Nanobody design along a strand of HypA

The target is HypA from an Omnitrophica bacterium, a nickel chaperone that helps hydrogenases mature. The site is a strand near the end of the modelled chain, together with a nearby helix and the adjoining loops.

Target sequence: MHEYSLVNSVIKSIINKTKDLNIKKITSIKIKLGKLKMVSKEEFQDTFSFLASNTICEGAKLDIEETDDDILEIENIEVESDKD

Starting nanobody: EVQLVESGGGLVQPGGSLRLSCTTSTSLSSFNITGWYRQAPGKQRELVASISRGGTINYADSMKGRFTISRDNARNTVFLEMNNLTTEDTAVYYCNAIRFITRTFSVNYWGQGTQVTVSS

The two are predicted to dock like this:
């Protein structure tokens, strides 16, 4: 499924780029999603909720900015600092 | 693991002053930007002040002249001195630290926040 491939690429990219940072929980992820990817914001969010299970992305708020292009780009993630 | 621990919040009368502190578990130089945000009830979280690793300071326009950001790299601590407080400054104040991973990808770390209440 096209949306599964795109969402998995985001999750894998986050995990790979943050592997040395010892992050336990991501609270928010901001992305740009181009309309030419042919996946709606709602489809992307629903698929993300499903595929993020059992990863550091589980439960993260997904903030999607739709753009008039074919770009899929991660802009930032937000992390709650460790307690105690 | 990154910890950001805020302190110094509290209840103060209008015209009063407070000093907020944020102590980080890692060297401040490991972050590209550190600073303070605040969120009042029913409002979006907004920048108060930030300081870059190289010492460049940025203030939100409404904070200029009343608030001062500073840091002590030896103690891994960032400060916010707040003077001439008004009820409009009532908010939860959050320490923020940003680490740039790539040109287009950053990680934002947030403390749990410290409440500042200005009550007349």
């Amino acid at each position: 499924m096209h949306e599964y491939s795109l969402v998995n690429s985001v999750i894998k990219s986050i995990i790979n780029k943050t592997k040395d940072l010892n992050i336990k929980k991501i609270t928010s992820i901001k992305i740009k999603l181009g309309k030419l990817k042919m996946v709606s914001k709602e489809e992307f969010q629903d698929t993300f909720s499903f595929l993020a299970s059992n990863t550091i992305c589980e439960g993260a708020k997904l903030d999607i900015e739709e753009t008039d292009d074919d770009i899929l780009e991660i802009e930032n993630i937000e992390v709650e600092s460790d307690k105690d | 693991e990154v910890q950001l621990v805020e302190s110094g919040g509290g209840l103060v009368q209008p015209g009063g002053s407070l000093r907020l502190s944020c102590t980080t578990s890692t060297s401040l130089s490991s972050f590209n930007i550190t600073g303070w945000y605040r969120q009042a009830p029913g409002k979006q979280r907004e920048l108060v002040a930030s300081i870059s690793r190289g010492g460049t300071i940025n203030y939100a326009d409404s904070m200029k002249g009343r608030f001062t950001i500073s840091r002590d790299n030896a103690r891994n601590t960032v400060f916010l001195e707040m003077n001439n407080l008004t009820t409009e400054d009532t908010a939860v104040y959050y320490c923020n630290a940003i680490r740039f991973i790539t040109r287009t990808f950053s990680v934002n770390y947030w403390g749990q926040g410290t409440q500042v209440t200005v009550s007349s």

Numbering runs sequentially along each chain rather than following an antibody scheme. The structures and binding outcomes here are all predictions, with no affinity measurements behind them.

The target's strand spans Glu73 to Glu80, and the helix contributes Lys17 and Thr18. In the starting model, the nanobody's CDR3 loop and the framework just after it lay alongside that strand, with binder residues Ser106, Asn108 and Trp110 pairing with it backbone to backbone. Each mutant was built on the best design so far, called the baseline, and compared with it. All changes are in the nanobody.

Mutant 1. F105I+V107I changed CDR3 residues that faced the target. Phe105 had rested against the target's Lys17, Thr18, Ile74, Asn76 and Ile77, and Val107 against Ile77. The mutant ranked worse, and the starting design stayed as the baseline. No reliable binding pose emerged. Both replacements were hydrophobic, so the trouble may have been shape, with a broad ring lost at one position and bulk added at the other.

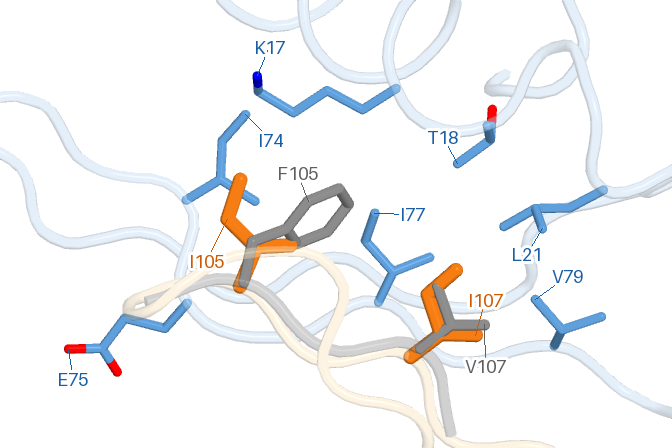
F105I+V107I near target residues Lys17, Thr18, Ile74 and Ile77, with old side chains in gray, new ones in orange and the target's residues in blue. Throughout, dashed lines are the polar contacts of just the one model drawn; the text follows the consensus of the predictions, so the two can differ.

Mutant 2. N108S shortened a CDR3 residue whose backbone paired with the target's Ile77 and Val79 and whose side chain lay against Glu78. The change was predicted to strengthen binding and entered the baseline. Ser108 kept those contacts and added a hydrogen bond to the target's Asn76, while the binder's Ser106 also began hydrogen bonding to Asn76. The smaller side chain probably let both serines settle around that amide.

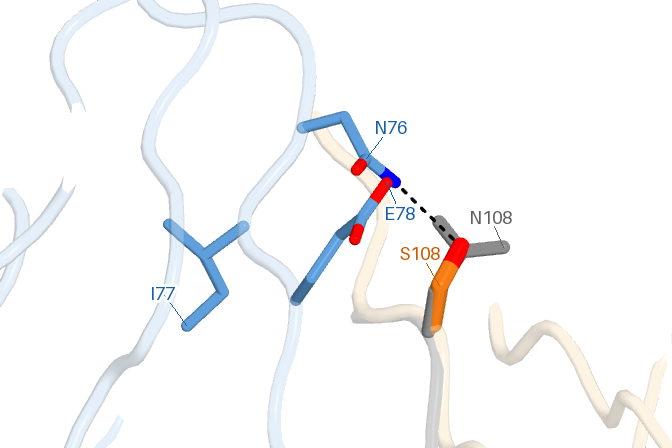
N108S beside the target's Asn76, Ile77 and Glu78.

Mutant 3. T56I replaced a CDR2 threonine that had no lasting contact with the target. The ranking was essentially unchanged, so the change was not kept. Ile56 made no steady contact either, and extra hydrophobic surface presumably had little to offer so far from the interface.

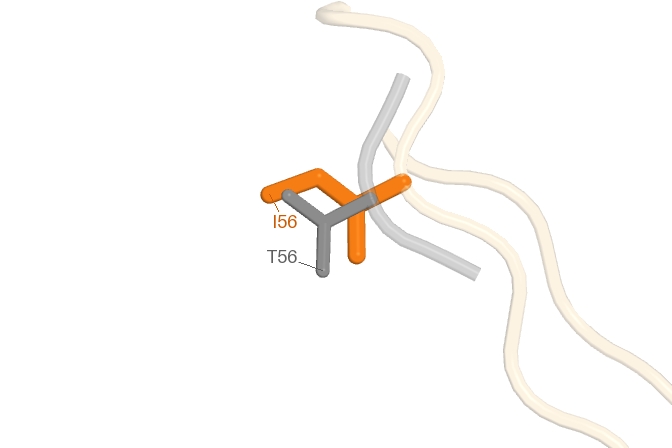
T56I, with no target residue near enough to draw.

Mutant 4. S106I put a branched hydrocarbon in place of the serine that hydrogen bonded to the target's Asn76 and paired with the backbone of Glu75 and Ile77. This ranked far worse. Ile106 preserved the backbone pairing but merely leaned on Asn76, and the binder's Ser108 and Phe105 lost their contacts with that residue too. Isoleucine has no hydroxyl to offer an amide, and its bulk likely disturbed the neighbouring contacts.

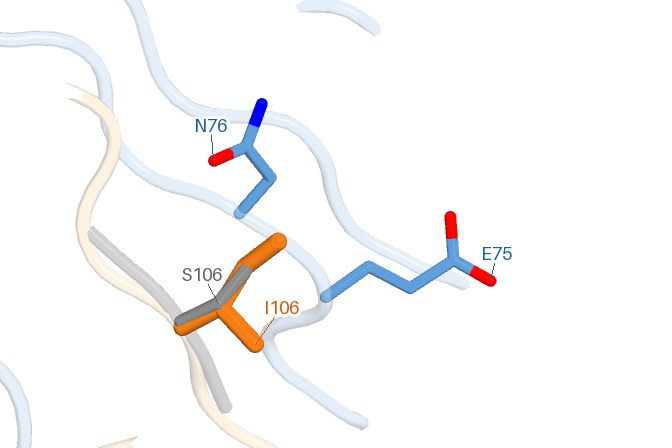
S106I next to the target's Glu75 and Asn76.

Mutant 5. I101N+F105R made a pair of hydrophobic CDR3 residues polar. Ile101 had only grazed the target's Lys17 and Leu21, whereas Phe105 had bridged the helix and strand. Predicted binding weakened sharply, and the model could not place the nanobody with confidence. An arginine in a largely nonpolar spot beside the positive Lys17 is a plausible cause, though Asn101 may have contributed.

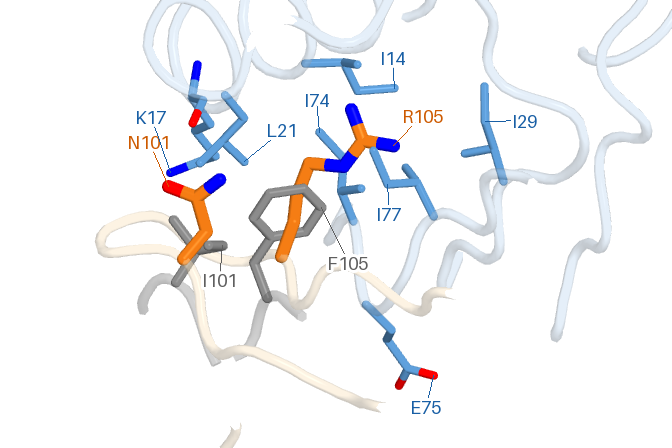
I101N+F105R laid onto the earlier design's pose, near the target's Lys17, Leu21, Ile74 and Ile77.

Mutant 6. I101P+Y109P introduced prolines at both ends of the CDR3 stretch facing the target. Ile101 had brushed the target's Lys17 and Leu21, and Tyr109 had covered Val79. The result ranked far below the baseline, with no dependable pose. Proline restricts the backbone and lacks an amide hydrogen, so either change could have distorted the loop. The ring that covered Val79 was also gone.

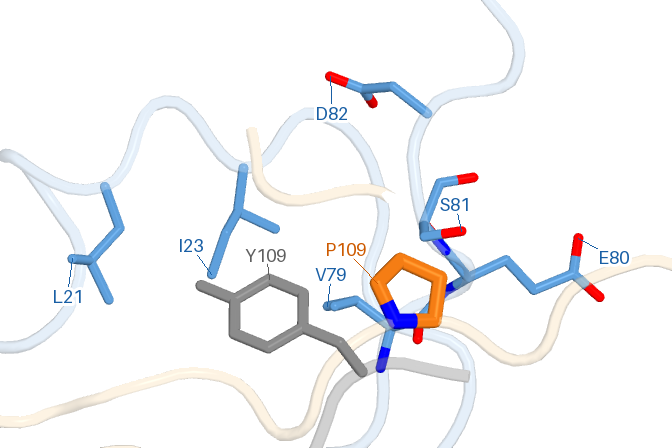
Y109P laid onto the earlier design's pose, near the target's Leu21, Ile23 and Val79.

Mutant 7. R99L exchanged a CDR3 arginine that scarcely reached the target's Leu21. The mutant ranked better and became the baseline. Leu99 packed against Leu21, suggesting that a compact nonpolar side chain suited this spot better than a long charged one. The framework contacts shifted as well: the binder's Gln112 gained a hydrogen bond to the backbone of the target's Ser81, and the binder's Val2 lost its backbone bond with Asp82.

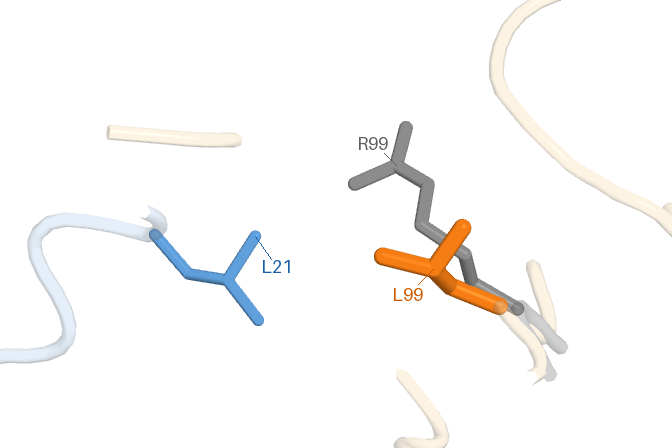
R99L beside the target's Leu21.

Mutant 8. T102D+F105Y placed an acid where Thr102 had lightly touched the target's Lys17, and added a hydroxyl to the Phe105 ring between helix and strand. The pair was predicted to weaken binding greatly. Asp102 formed a salt bridge with Lys17, and Tyr105 hydrogen bonded to the target's Ser13. The ring still touched Lys17 and Ile74, but it had left Thr18, Asn76 and Ile77. The new polar bonds apparently did not repay that lost packing, although neither change was tested alone.

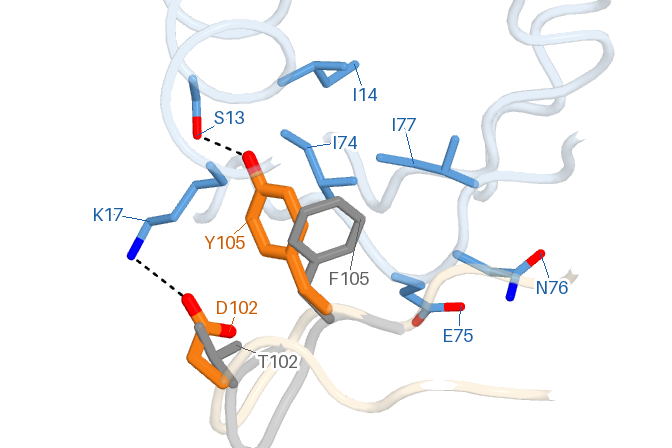
T102D+F105Y with the target's Ser13, Lys17, Ile74 and Ile77.

Mutant 9. L99R+T104S restored the arginine where Leu99 had packed against the target's Leu21, and trimmed Thr104, which had skimmed Ile74 and Glu75. It ranked much worse. Arg99 again hardly met Leu21, the framework contacts reverted, and Ser104 touched the target as lightly as threonine had. Undoing mutant 7 probably explains part of the drop, but the share due to T104S is unknown.

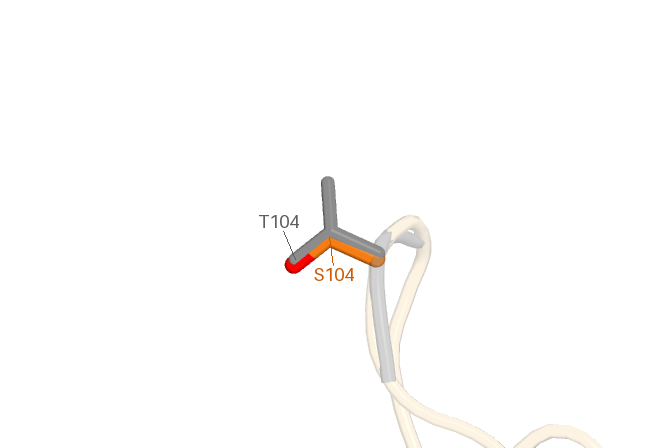
T104S, with no target residue close enough to show.

Mutant 10. S106L+S108A removed the hydroxyls from both binder serines that hydrogen bonded to the target's Asn76. A large loss of binding was predicted. The backbone pairing survived, but the bonds to Asn76 vanished, leaving Leu106 simply resting against it. Ala108 no longer touched Glu78, and the binder's Phe105 slipped off Thr18. As in mutant 4, strand pairing seemed unable to make up for the missing polar contacts.

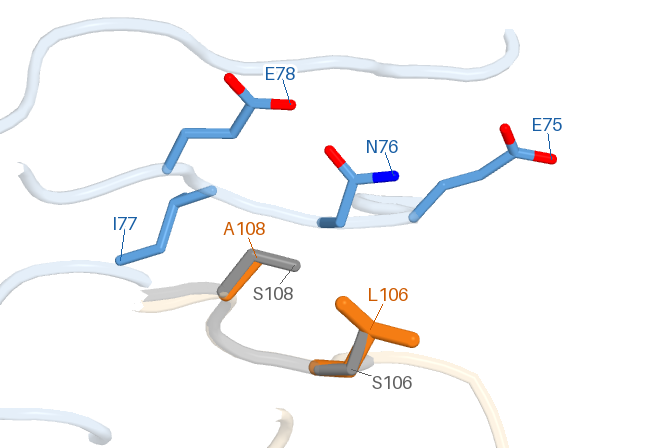
S106L+S108A along the target's Glu75, Asn76, Ile77 and Glu78.

Mutant 11. T56I was tried again, now on the baseline carrying Leu99, where Thr56 still had no steady partner on the target. It ranked about level and was left out. Ile56 stayed clear of the interface. The binder's Glu1 came close to the target's like-charged Asp82, with no evident cost.

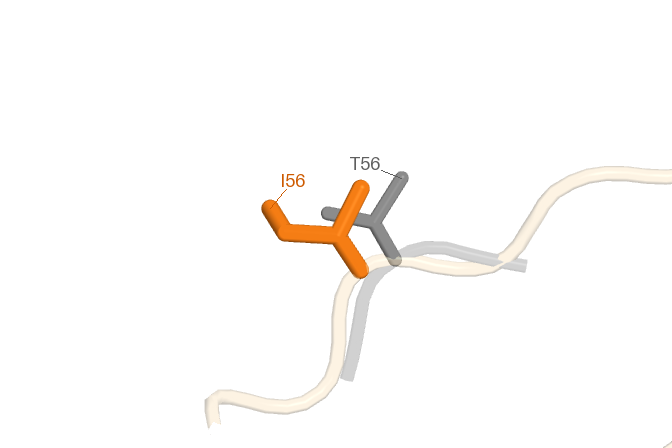
T56I, with no target residue within drawing range.

Mutant 12. L99W greatly enlarged the side chain that sat against the target's Leu21. The baseline held, as this mutant ranked worse. Trp99 still packed on Leu21, but the binder's Gln112 lost its bond to Ser81. The binder's Val2 regained its backbone bond with Asp82, and Glu1 pressed against that same acidic residue. The large ring may have nudged the framework into a less favorable position, so hydrophobicity alone did not seem to be enough.

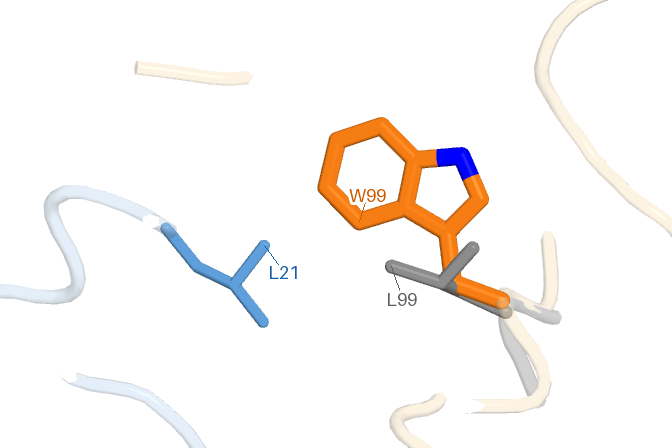
L99W against the target's Leu21.

Mutant 13. V107T swapped a methyl for a hydroxyl on the valine that touched the target's Ile77. The predicted effect was much weaker binding. Thr107 kept the contact with Ile77, while the binder's Phe105 lost Thr18. Threonine and valine are nearly the same shape, so the likely cost was burying a polar group against a nonpolar surface. A contact can persist even when its chemistry no longer matches.

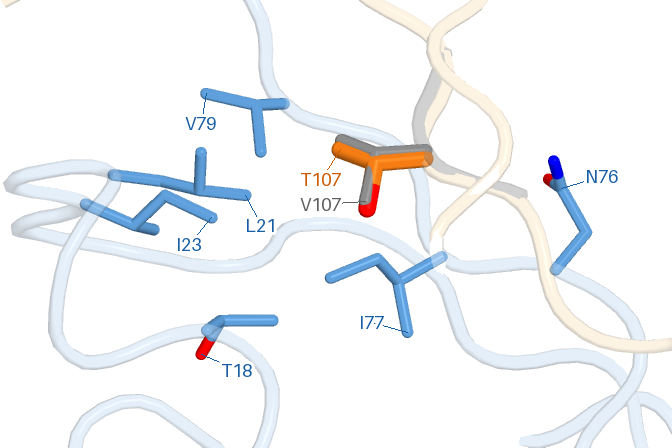
V107T among the target's Thr18, Leu21, Ile77 and Val79.

Mutant 14. V107R+S108T changed adjacent residues of the paired strand. Val107 had packed on the target's Ile77, and Ser108 had bonded to Asn76 and touched Glu78. The mutant fell far down the ranking and gave no trustworthy pose. If a hydroxyl at 107 was costly, a long charged side chain there was probably harder still to accommodate. The effect of Thr108 could not be separated out.

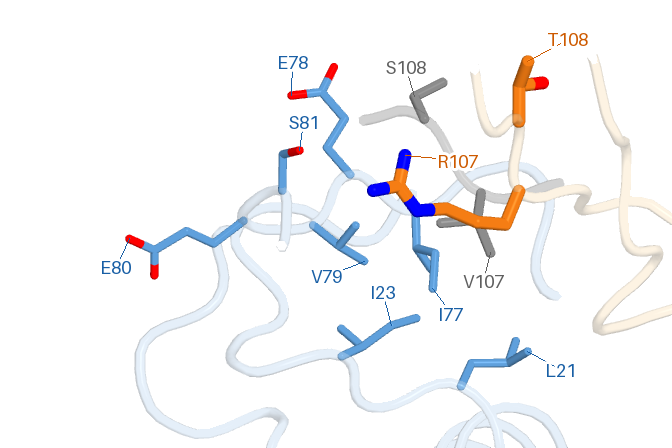
V107R+S108T near the target's Leu21, Ile77, Glu78 and Val79.

Mutant 15. F105Y+S108N added a hydroxyl to the ring between the target's helix and strand, and returned asparagine to the position where serine had bonded to Asn76. Binding was predicted to be far weaker, and the nanobody's placement became uncertain. Asn108 had already ranked below serine, yet the starting design had held a pose with it. That casts some suspicion on Tyr105, or on the combination.

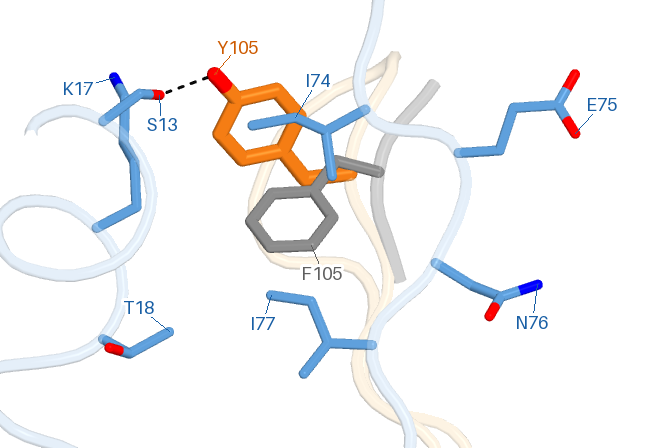
F105Y near the target's Ser13, Lys17, Thr18, Ile74 and Ile77.

Mutant 16. V107P put proline in the middle of the paired strand, where valine had met the target's Ile77. It ranked far worse, without a convincing pose. Although proline is nonpolar, its ring fits poorly within a beta strand and may have disrupted the backbone pairing on either side.

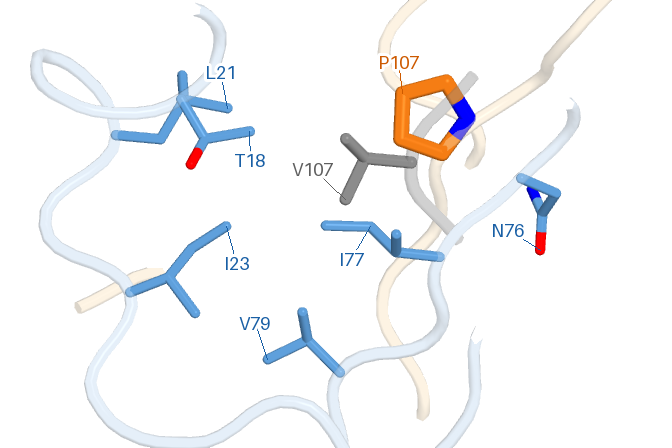
V107P laid onto the earlier design's pose, near the target's Leu21, Ile77 and Val79.

Mutant 17. F105L+S106H replaced the ring spanning the target's helix and strand, along with the adjacent serine that bonded to Asn76. Together they were predicted to weaken binding substantially. Leu105 reached Lys17, Ile74 and Ile77 but missed Thr18 and Asn76. His106 kept the backbone pairing and made no bond to Asn76. Either loss could have mattered, and histidine, though polar, may have been too large to stand in for serine.

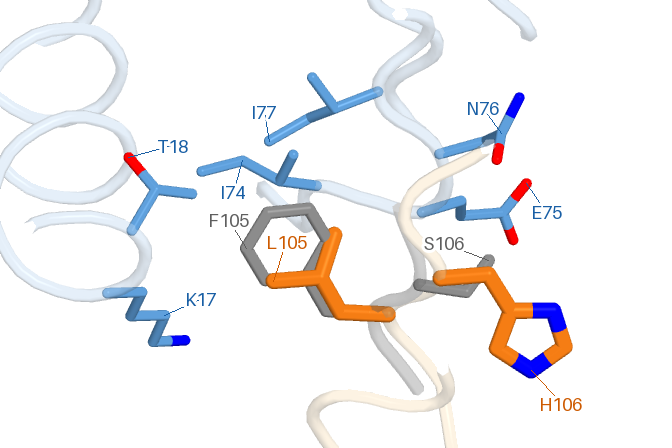
F105L+S106H beside the target's Lys17, Thr18, Ile74, Asn76 and Ile77.

Mutant 18. S30N+I101V combined a CDR1 change with a slight shortening in CDR3. Ser30 had no steady target contact, and Ile101 had rested on the target's Lys17. The mutant ranked better, and both changes were carried forward. Asn30 stayed off the target, Val101 only grazed Lys17 and Leu21, and the binder's Gln3 gained a contact with Ser81. These small shifts do not clearly explain the gain, and neither change can be credited alone.

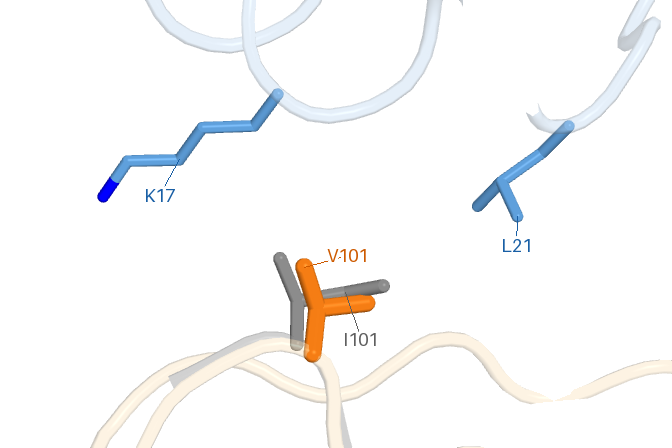
I101V near the target's Lys17 and Leu21.

Mutant 19. I57L swapped one isomer for another at a CDR2 position with no consistent target contact. The ranking barely moved, and the baseline was retained. Leu57 also stayed away from the target. A salt bridge between the binder's Arg45 and the target's Glu78 disappeared, which suggests that it was not decisive.

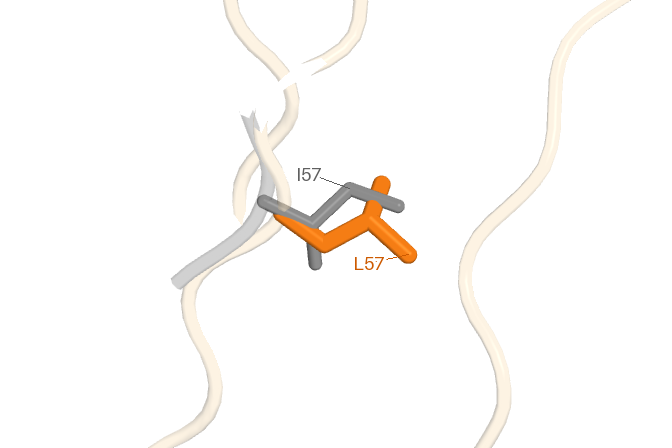
I57L, with no target residue near enough to appear.

The best design overall was mutant 18, carrying S30N+R99L+I101V+N108S. It ranked far better than the starting nanobody, and its interface was predicted with confidence.

Final nanobody: EVQLVESGGGLVQPGGSLRLSCTTSTSLSNFNITGWYRQAPGKQRELVASISRGGTINYADSMKGRFTISRDNARNTVFLEMNNLTTEDTAVYYCNAILFVTRTFSVSYWGQGTQVTVSS

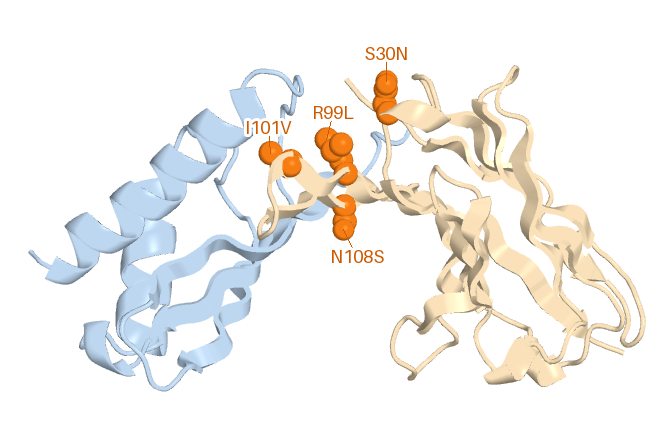
The final complex, with the target in pale blue, the binder in pale orange and the side chains that differ from the start as orange spheres.

For this target, the predictions favor a binder strand that pairs with the backbone of Glu75, Ile77, Val79 and Ser81, here through binder positions 106, 108 and 110. Side chains along that strand should alternate in character. On the polar face, small serines at 106 and 108 suit the target's Asn76, and Trp110 meets Glu78. On the nonpolar face, the favored set is Phe105 between helix and strand, Val107 on Ile77 and Tyr109 on Val79, with a medium-sized Leu99 on Leu21. The evidence is most direct at 99, 106, 107 and 108, since 105 and 109 were only changed alongside other positions and Trp110 was never varied.

The predictions argue against proline in the paired strand, polar groups at 107, larger side chains at 106, and arginine or tryptophan at 99. Every mutant that replaced Phe105 ranked worse, even one that gained a salt bridge, while the CDR2 changes made little difference. The favored binder keeps the strand paired, offers small hydroxyls to Asn76, and covers the nonpolar patch beside it with side chains of the right size.